The target is a bacterial OmpA family protein, and the starting design is an antibody Fv that sits along one of its helical surfaces. All structures and changes in binding described here are computed predictions, and none has been confirmed by measurement.

Target: MAIKVQGYPGSRVVIDGHTDSVGSKEYNQELSVNRAKAVRDYFLTIENLINFQIEIHGYGESQPIAPNETEEGREKNRRVEIIIVP

Starting design: VH: QVQLVQSGGEVKKPGASVKVSCKASGYNLGEYTVSWVRQAPGQGLEWMGWILAELGFKKYAQKVQGRVSMTIDTHTSTANMELRSLRSDDTAVYYCAKGSSPDEGEIFYNPMGVWGQGTTVTVSS VL: DVVMTQSPLSLPVTLGQPASISCRSSQSLLNPLGINLLSWFQQRPGQSPRRLIYKASTRDSGVPDRFSGSGSGTDFTLKISRVEAEDVGVYYCMQGLRSPFTFGGGTKVEIK

The predicted pose of the binder on its target:
Amino acid sequence: MAIKVQGYPGSRVVIDGHTDSVGSKEYNQELSVNRAKAVRDYFLTIENLINFQIEIHGYGESQPIAPNETEEGREKNRRVEIIIVP
Amino acid sequence: QVQLVQSGGEVKKPGASVKVSCKASGYNLGEYTVSWVRQAPGQGLEWMGWILAELGFKKYAQKVQGRVSMTIDTHTSTANMELRSLRSDDTAVYYCAKGSSPDEGEIFYNPMGVWGQGTTVTVSS
Amino acid sequence: DVVMTQSPLSLPVTLGQPASISCRSSQSLLNPLGINLLSWFQQRPGQSPRRLIYKASTRDSGVPDRFSGSGSGTDFTLKISRVEAEDVGVYYCMQGLRSPFTFGGGTKVEIK
């Protein structure tokens, strides 16, 4: 998954982490939060976006966008969604 | 046990390309950052860039931007670094190193904890 | 780029004596969460680098407790409480706060 952020200083960035259904719901909740935190660290370190207001959430496996019964579906569910609010 | 085993040394002419591979065992390669660091003879360490396949992140040092490509092949558990348009000052030992996983909630706090054995690339005219 | 400056460049020590290596950065390495993104590496002759310390003071697994890291912001120190023969090599600090990640120039530790 490639992530590109082009925005204005001061923009709010919402980062939502998600997992597939492999593993416990508790593990996946923690995993989804950790992935959102990692994307935040990327913005701060690599993209130097320290003037952005960054909000993170983890949803674990609760919001699939594809069937978890196939590897193709699980790959789509393993995602981090990024919303830039000017 | 976590291990990184690199491809063998290479002798190249200026203008050629080199591909250094780094085979990982004992962990899922795509889940952790892989950094590439080089060391010219008698010199210190120079960061070349890093890649994190799980999130699709990569970043190259400006000095090699445009000449370097870093990739991860999860099927073979192999990280590759290709450096094109080689110059004599690219002569160095090239290292791969395993870092942090986003699954642990950070990607820069635990850098380069396990290193490959190094690959000597000699560029001679 | 963040410049990392080590001193001394060469450090001859007597076996069993302490050693101290300084690393200074051109800007603070303290991130917004209060973590110093400074690591120390050891490179023995003919070998790959080995991480000793990360987050300024966290000793890596398997690293003897005679190695300790301290400091915050721009000034950091690696100490070896009693130098052993196996500690010969070059030591590097590295900052991981800002891309490109940068290393100090190295400190060569030798037994005199």
């Amino acid at each position: 998954m490639a992530i590109k952020v082009q925005g204005y200083p001061g923009s709010r960035v919402v980062i939502d982490g998600h997992t597939d259904s492999v593993g416990s719901k508790e593990y996946n909740q923690e995993l989804s939060v950790n992935r959102a935190k990692a994307v935040r660290d990327y913005f701060l370190t690599i993209e130097n976006l320290i003037n952005f207001q960054i909000e993170i959430h983890g949803y674990g496996e609760s919001q699939p966008i594809a069937p978890n019964e196939t590897e193709e579906g699980r790959e789509k569910n393993r995602r981090v969604e990024i919303i830039i609010v000017p | 046990q976590v291990q990184l085993v690199q491809s063998g040394g290479e002798v190249k002419k200026p203008g050629a390309s080199v591909k250094v591979s780094c085979k990982a065992s004992g962990y899922n390669l795509g889940e952790y950052t892989v950094s590439w660091v080089r060391q010219a003879p008698g010199q210190g360490l120079e960061w070349m860039g890093w890649i994190l396949a799980e999130l699709g992140f990569k970043k190259y040092a400006q000095k090699v931007q445009g000449r370097v490509s870093m990739t991860i092949d999860t099927h073979t558990s192999t990280a590759n670094m290709e450096l094109r348009s080689l110059r004599s000052d690219d002569t160095a030992v090239y290292y791969c190193a395993k870092g942090s996983s986003p699954d642990e909630g950070e990607i820069f706090y635990n850098p380069m904890g396990v290193w490959g054995q190094g690959t000597t690339v000699t560029v001679s005219s | 780029d963040v410049v990392m400056t080590q001193s001394p460049l060469s450090l001859p020590v007597t076996l069993g004596q302490p050693a101290s290596i300084s690393c200074r950065s051109s800007q603070s390495l303290l991130n917004p969460l209060g973590i110093n993104l400074l690591s120390w590496f050891q490179q023995r002759p003919g070998q790959s680098p080995r991480r000793l310390i990360y987050k300024a003071s966290t000793r890596d697994s398997g690293v003897p407790d005679r190695f300790s890291g301290s400091g915050s912001g721009t000034d950091f120190t690696l100490k070896i409480s009693r130098v052993e023969a196996e500690d010969v090599g070059v030591y590097y600090c590295m900052q991981g706060l800002r891309s490109p990640f940068t290393f100090g120039g190295g400190t060569k530790v030798e037994i005199k």

Antibody residues carry H: or L: for the heavy or light chain and are numbered sequentially along each chain. Target residues have no prefix.

In CDR-H2, H:W50, H:F57 and H:K59 cover a hydrophobic patch made of I3, V39, Y42 and I46, while H:E54 forms a salt bridge with R35. In CDR-H3, H:D103 also pairs with R35, H:I107 rests on A38, H:F108 spans D41, Y42, T45 and I46, and H:Y109 lies against D41. The light chain adds L:F101 against T45.

Each variant is compared with the parent sequence, meaning the best design up to that point.

## Variant 1

The H:L55I, L:R98N, L:F101Y variant is predicted to be a weaker binder than the parent sequence. In the parent, H:L55 grazes the area around A38 and V39, L:R98 brushes L44 and T45, and L:F101 packs against T45. The mutations move a branch point, remove a charge and add a hydroxyl, respectively. The variant has no reliable placement on the target, so contacts cannot show which matters.

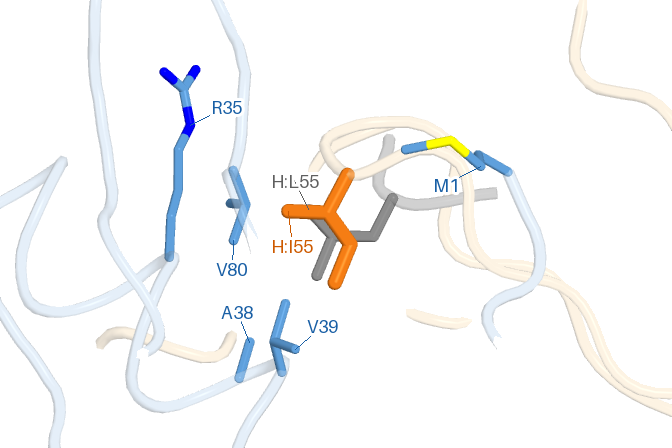
H:L55I near R35, A38 and V39, with the old side chain in gray, the new one in orange and target residues in blue. These views use one predicted model apiece and draw its polar contacts as dashes; the text counts only contacts that most of the models share.

## Variant 2

With H:F57W and H:G105V, the modelled bond with the target is weaker than in the parent sequence. H:F57 ordinarily lies on I3, V39 and Y42, and H:G105 skims the helix around N34 and A38. Both replacements add bulk close to the target. Crowding is possible, but the variant's position is too uncertain to tell.

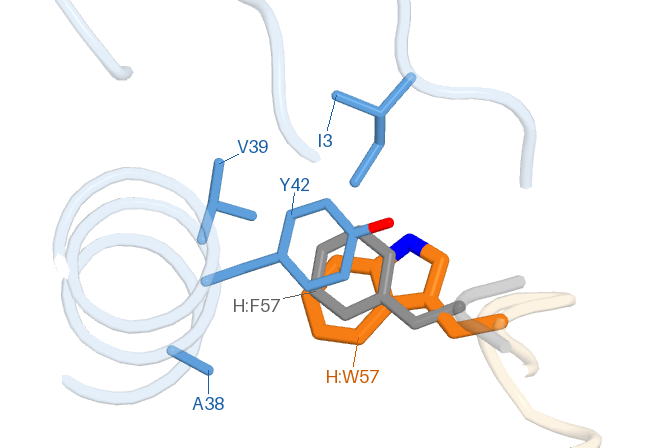
H:F57W beside I3, A38, V39 and Y42.

## Variant 3

Here H:F57L and H:G105N are examined, and predicted binding is diminished. Leucine keeps H:57 hydrophobic but gives up the flat ring that covers V39 and Y42, while asparagine puts a polar side chain where there was none. Either could be costly, and no dependable complex emerges to separate them.

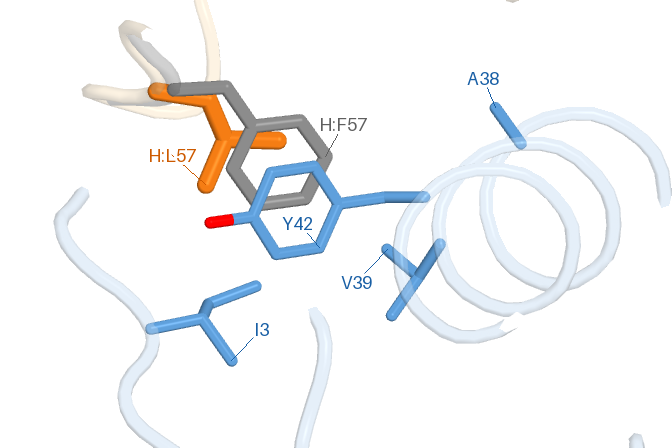
H:F57L near I3, V39 and Y42, with the variant superimposed on the parent's pose.

## Variant 4

The H:E104W, H:I107L, L:F101V variant is expected to bind more weakly than the parent sequence. It puts a large ring at a position that only brushes N34, reshapes the side chain on A38 and shrinks the one on T45. How it would dock is unclear, so the cause stays open.

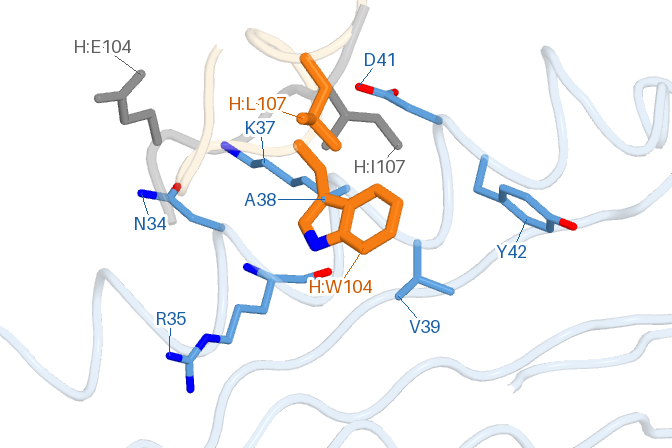
H:E104W and H:I107L near N34, A38 and D41, with the variant overlaid on the parent's pose.

## Variant 5

In the H:L55F, L:L33D variant, the predicted bond with the target is stronger than in the parent sequence. Both leucines were marginal contacts. Now H:F55 packs against R35 and V39, and L:D33 forms a salt bridge with R40. Elsewhere, H:P102 settles onto A38 and L:S99 onto T45.

Both substitutions make chemical sense: a broad ring can reach across valine and the hydrocarbon part of arginine, and a carboxylate complements R40's charge as leucine cannot. Their separate contributions are unknown, and both carry forward.

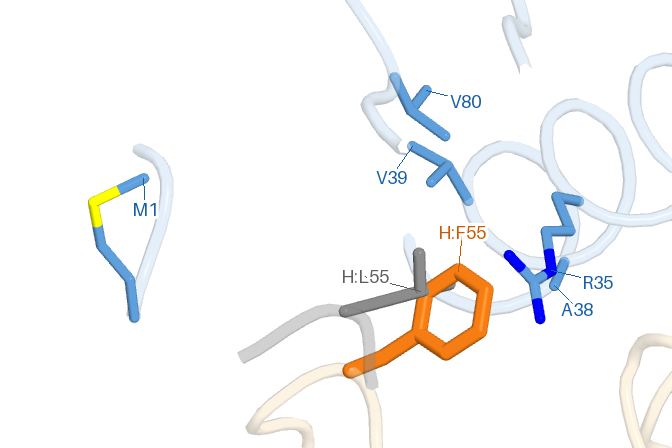
H:L55F among R35, A38 and V39.

## Variant 6

H:F57L and H:G105N are examined again on the new parent sequence, and computed binding is greatly diminished. The pair removes the ring from V39 and Y42 and adds a side chain near N34, and once more the antibody finds no convincing position. The mutations gained in variant 5 do not rescue it.

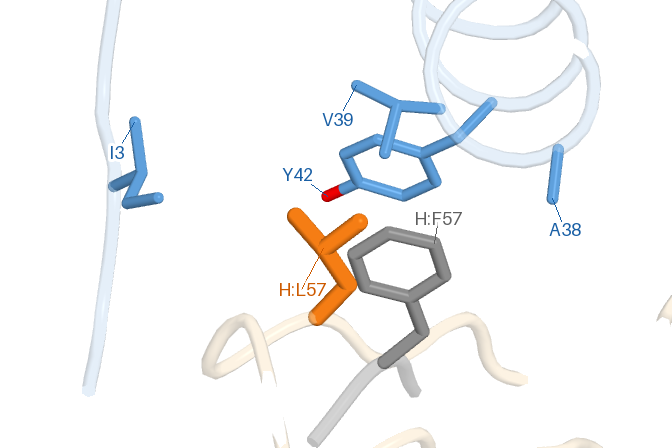
H:F57L next to I3, A38, V39 and Y42.

## Variant 7

The H:F55T, L:S99Y variant is predicted to be a far weaker binder than the parent sequence. Threonine is probably too short to replace the ring's packing on R35 and V39. L:S99 sits close enough to T45 for a backbone-to-backbone hydrogen bond, so tyrosine may not fit there. Both explanations are inferences from the parent, since the variant's own arrangement is unresolved.

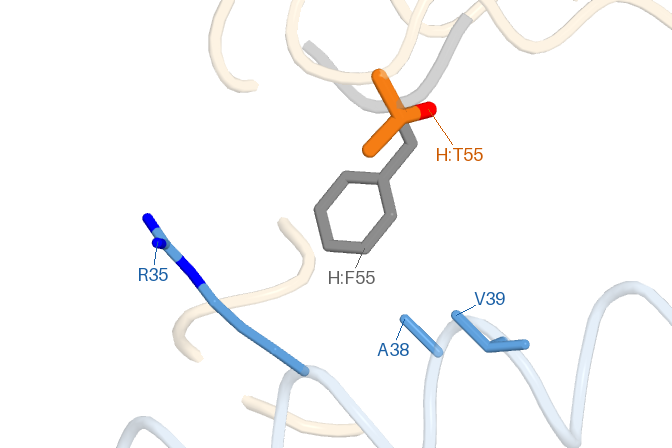
H:F55T near R35, A38 and V39, with the variant placed on the parent's pose.

## Variant 8

With H:F57W and L:F101S, the modelled bond is about as strong as in the parent sequence. Tryptophan keeps the contacts with V39 and Y42 and adds A38, but H:F55 loses its hold on V39, and L:S101 no longer makes steady contact with T45. Gains and losses may cancel. The result suggests that H:57 can accommodate a larger aromatic and that the L:F101 ring is dispensable in this setting. Neither mutation is kept.

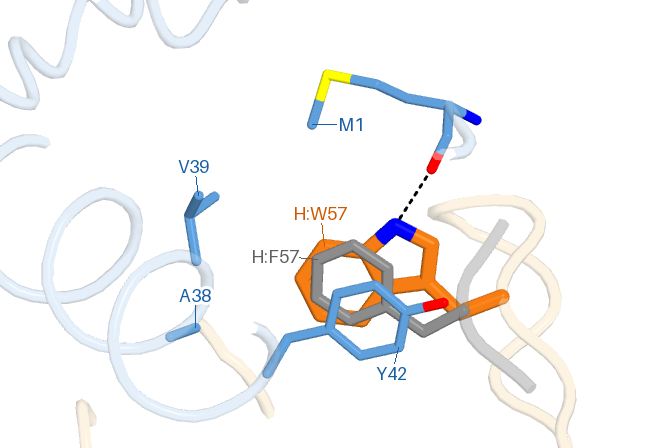
H:F57W alongside A38, V39 and Y42.

## Variant 9

Here L:P32V and L:S99A are examined, and predicted binding is enhanced. Proline packed against L44, whereas valine reaches both L44 and R40, plausibly extending the nonpolar contact beside the L:D33 salt bridge. L:A99 gives up serine's packing on T45 but keeps the backbone hydrogen bond, which needs no side-chain hydroxyl. The two mutations enter the parent sequence together.

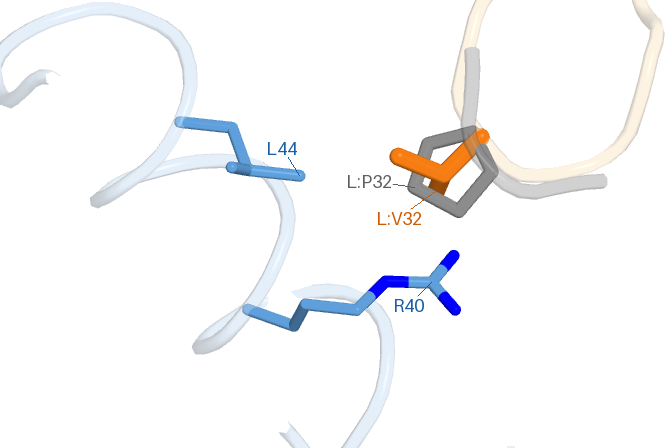
L:P32V next to R40 and L44.

## Variant 10

The H:W50R, H:F57V variant is computed to bind far more weakly than the parent sequence. Both original rings pack against Y42, and H:F57 also touches M1 and V39. Replacing one with a charge and the other with a short side chain probably strips much of the cover from this hydrophobic patch, although no trustworthy model of the complex shows it.

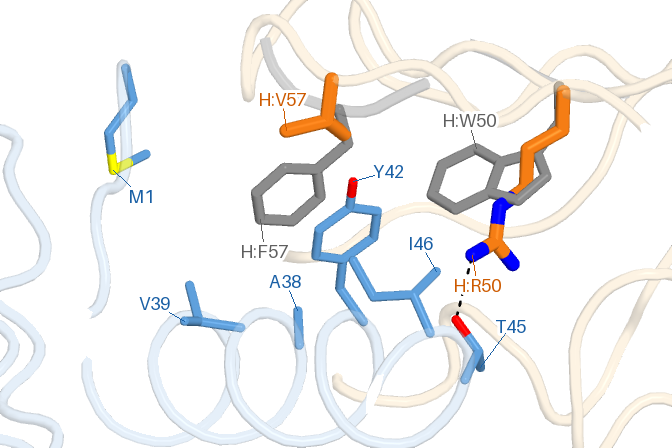
H:F57V and H:W50R near V39, Y42 and I46.

## Variant 11

In the variant carrying H:G56W, H:K59Y, H:F108W and L:F101D, the predicted bond is much weaker than in the parent sequence. H:G56 has no steady target contact, but H:K59 lies on I46, H:F108 on D41, Y42 and T45, and L:F101 on T45. The added bulk may crowd the interface, or the new charge may sit badly beside T45. With the binding geometry undetermined, no single mutation can be blamed.

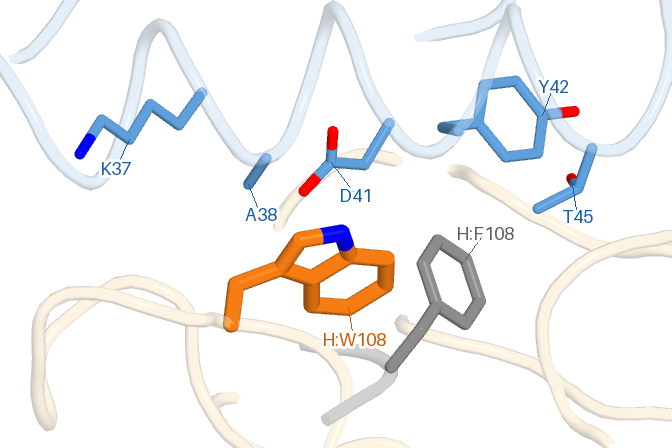
H:F108W near D41, Y42 and T45, with the variant superimposed on the parent's pose.

## Variant 12

H:F57L and H:G105Y are examined next, and modelled binding is sharply diminished. This time the contacts can be compared. Leucine touches I3 and Y42 but loses M1 and V39, and tyrosine packs against N34. The H:E54 salt bridge with R35 and the H:K59 contact with I46 both disappear. The new contacts seem to come at the price of a poorer fit across CDR-H2.

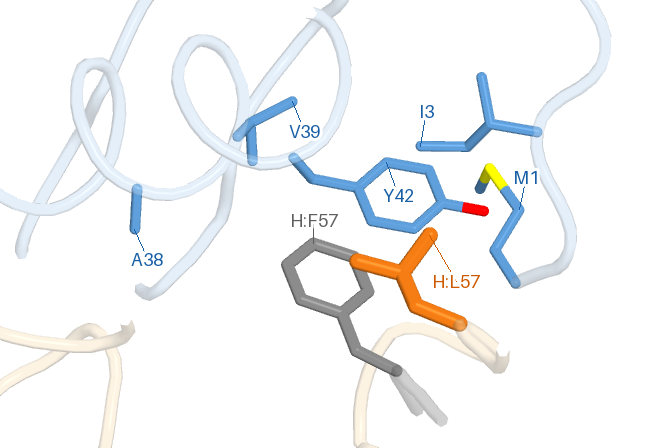
H:F57L among M1, I3, V39 and Y42.

## Variant 13

The H:E54S, H:I107M variant is predicted to be a stronger binder than the parent sequence. Serine abandons the salt bridge with R35 and makes no steady contact, while methionine packs on A38 as isoleucine did. These contacts do not explain the gain. Perhaps flexible methionine fits more comfortably, and R35 needs no acidic partner beyond H:D103. Both mutations are retained.

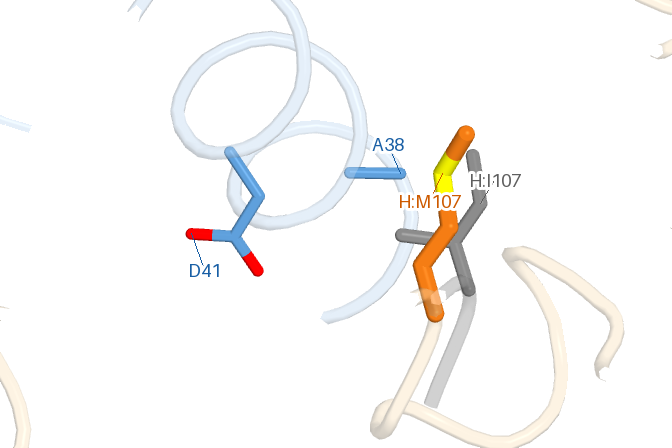
H:I107M beside A38 and D41.

## Variant 14

With H:G56E, H:F57N and H:G105M, the expected bond is far weaker than in the parent sequence, and no clear binding mode appears. Asparagine is a poor chemical match for I3, V39 and Y42, which the ring covered. Replacing the glycines, which make little or no target contact, may also restrict the shapes their loops can adopt.

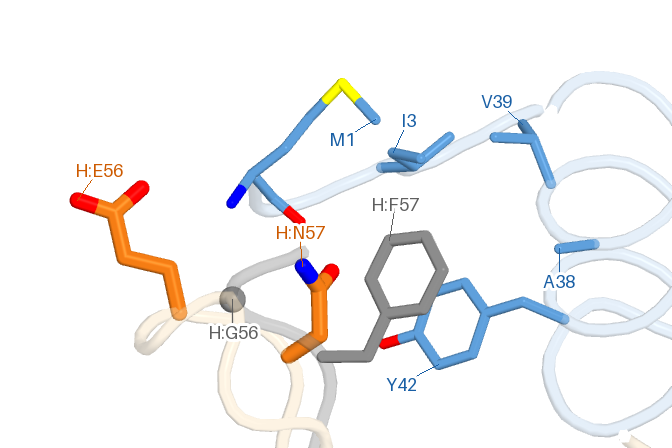
H:F57N and H:G56E near I3, V39 and Y42, with the variant overlaid on the parent's pose.

## Variant 15

Here H:F108L, H:Y109S and L:N31H are examined, and computed binding is enhanced. H:L108 keeps D41 and T45 but lets go of Y42, and H:S109 drops tyrosine's light touch on R40 and D41. L:H31 forms a hydrogen bond with D41, where asparagine had no steady contact.

Nearby, H:F55 gains A38 and H:M107 gains D41, while H:W50 leaves Y42 and H:D103 loses its backbone hydrogen bond to N34. Smaller CDR-H3 side chains may let the loops resettle and bring histidine within reach of the carboxylate. All three mutations carry forward.

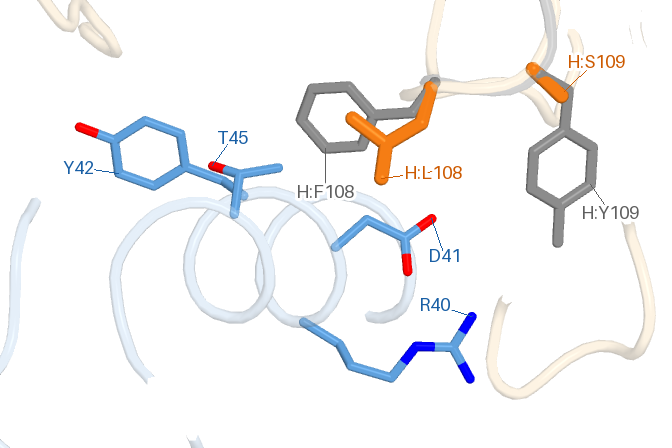
H:F108L and H:Y109S near R40, D41, Y42 and T45.

## Variant 16

The H:S54Y, H:E104Q, H:N110D, H:P111G variant is predicted to bind more strongly than the parent sequence. Where serine had no steady contact, H:Y54 packs against M1 and R35, hydrogen-bonds to R35 and makes a backbone-to-backbone hydrogen bond with M1. Tyrosine suits an arginine neighbor because it offers both a flat surface and a polar group.

H:Q104 loses a faint contact with N34, and H:110 and H:111 make no steady contact before or after. These mutations could still reshape CDR-H3: H:M107 withdraws from A38, D41 and Y42, H:L108 picks up A38 and Y42, and H:F57 also reaches A38. The tyrosine is the most visible explanation, but it is not isolated, and all four mutations are kept.

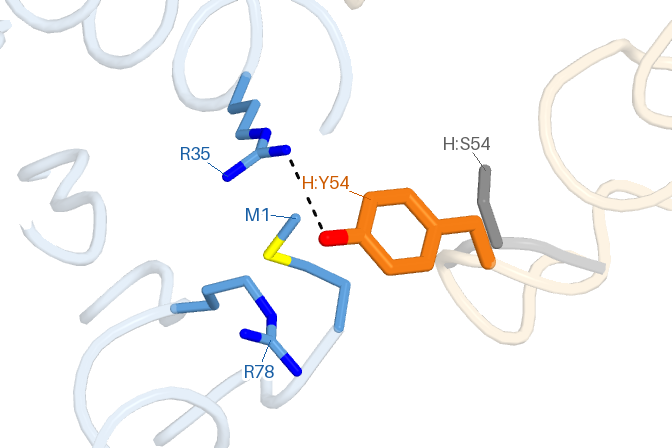
H:S54Y near M1, R35 and R78.

## What the target wants

Variant 16 is the best design overall, with a confidently modelled interface and predicted binding far stronger than at the start.

Final design: VH: QVQLVQSGGEVKKPGASVKVSCKASGYNLGEYTVSWVRQAPGQGLEWMGWILAYFGFKKYAQKVQGRVSMTIDTHTSTANMELRSLRSDDTAVYYCAKGSSPDQGEMLSDGMGVWGQGTTVTVSS VL: DVVMTQSPLSLPVTLGQPASISCRSSQSLLHVDGINLLSWFQQRPGQSPRRLIYKASTRDSGVPDRFSGSGSGTDFTLKISRVEAEDVGVYYCMQGLRAPFTFGGGTKVEIK

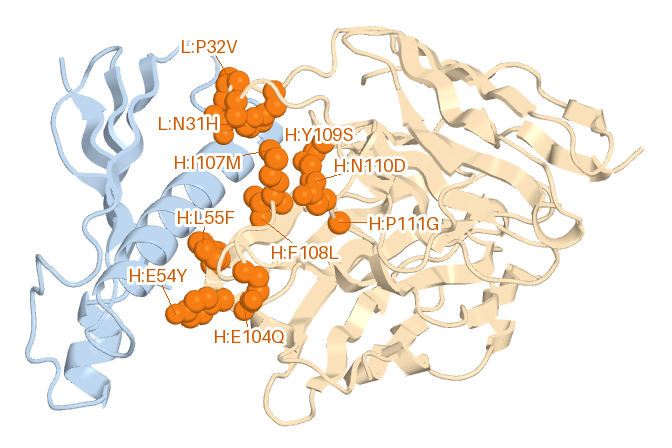
The whole final complex, with the target in pale blue, the binder in pale orange and side chains that differ from the start as orange spheres.

The predictions favor aromatic cover from CDR-H2: tyrosine at H:54 for M1 and R35, phenylalanine at H:55 across R35, A38 and V39, and phenylalanine at H:57 over I3, V39 and Y42, where tryptophan can also be tolerated. Around these, H:P102 packs on A38, H:K59 on I46, and a medium-sized leucine at H:108 suffices for A38, D41 and Y42.

They also favor well-placed partners for the helix's charges: aspartate at H:103 for R35, aspartate at L:33 for R40 and histidine at L:31 for D41. A second salt bridge to R35 appears unnecessary. The light chain completes the surface with valine at L:32 against R40 and L44, and a small residue at L:99 whose backbone bonds to T45.

The predictions disfavor non-aromatic residues at H:57, losing the ring at H:55, replacing H:G105, and adding bulk at L:99 or H:108. These warnings all come from combined mutations, and H:G105 never changes without H:F57, so they apply most firmly to the combinations tried.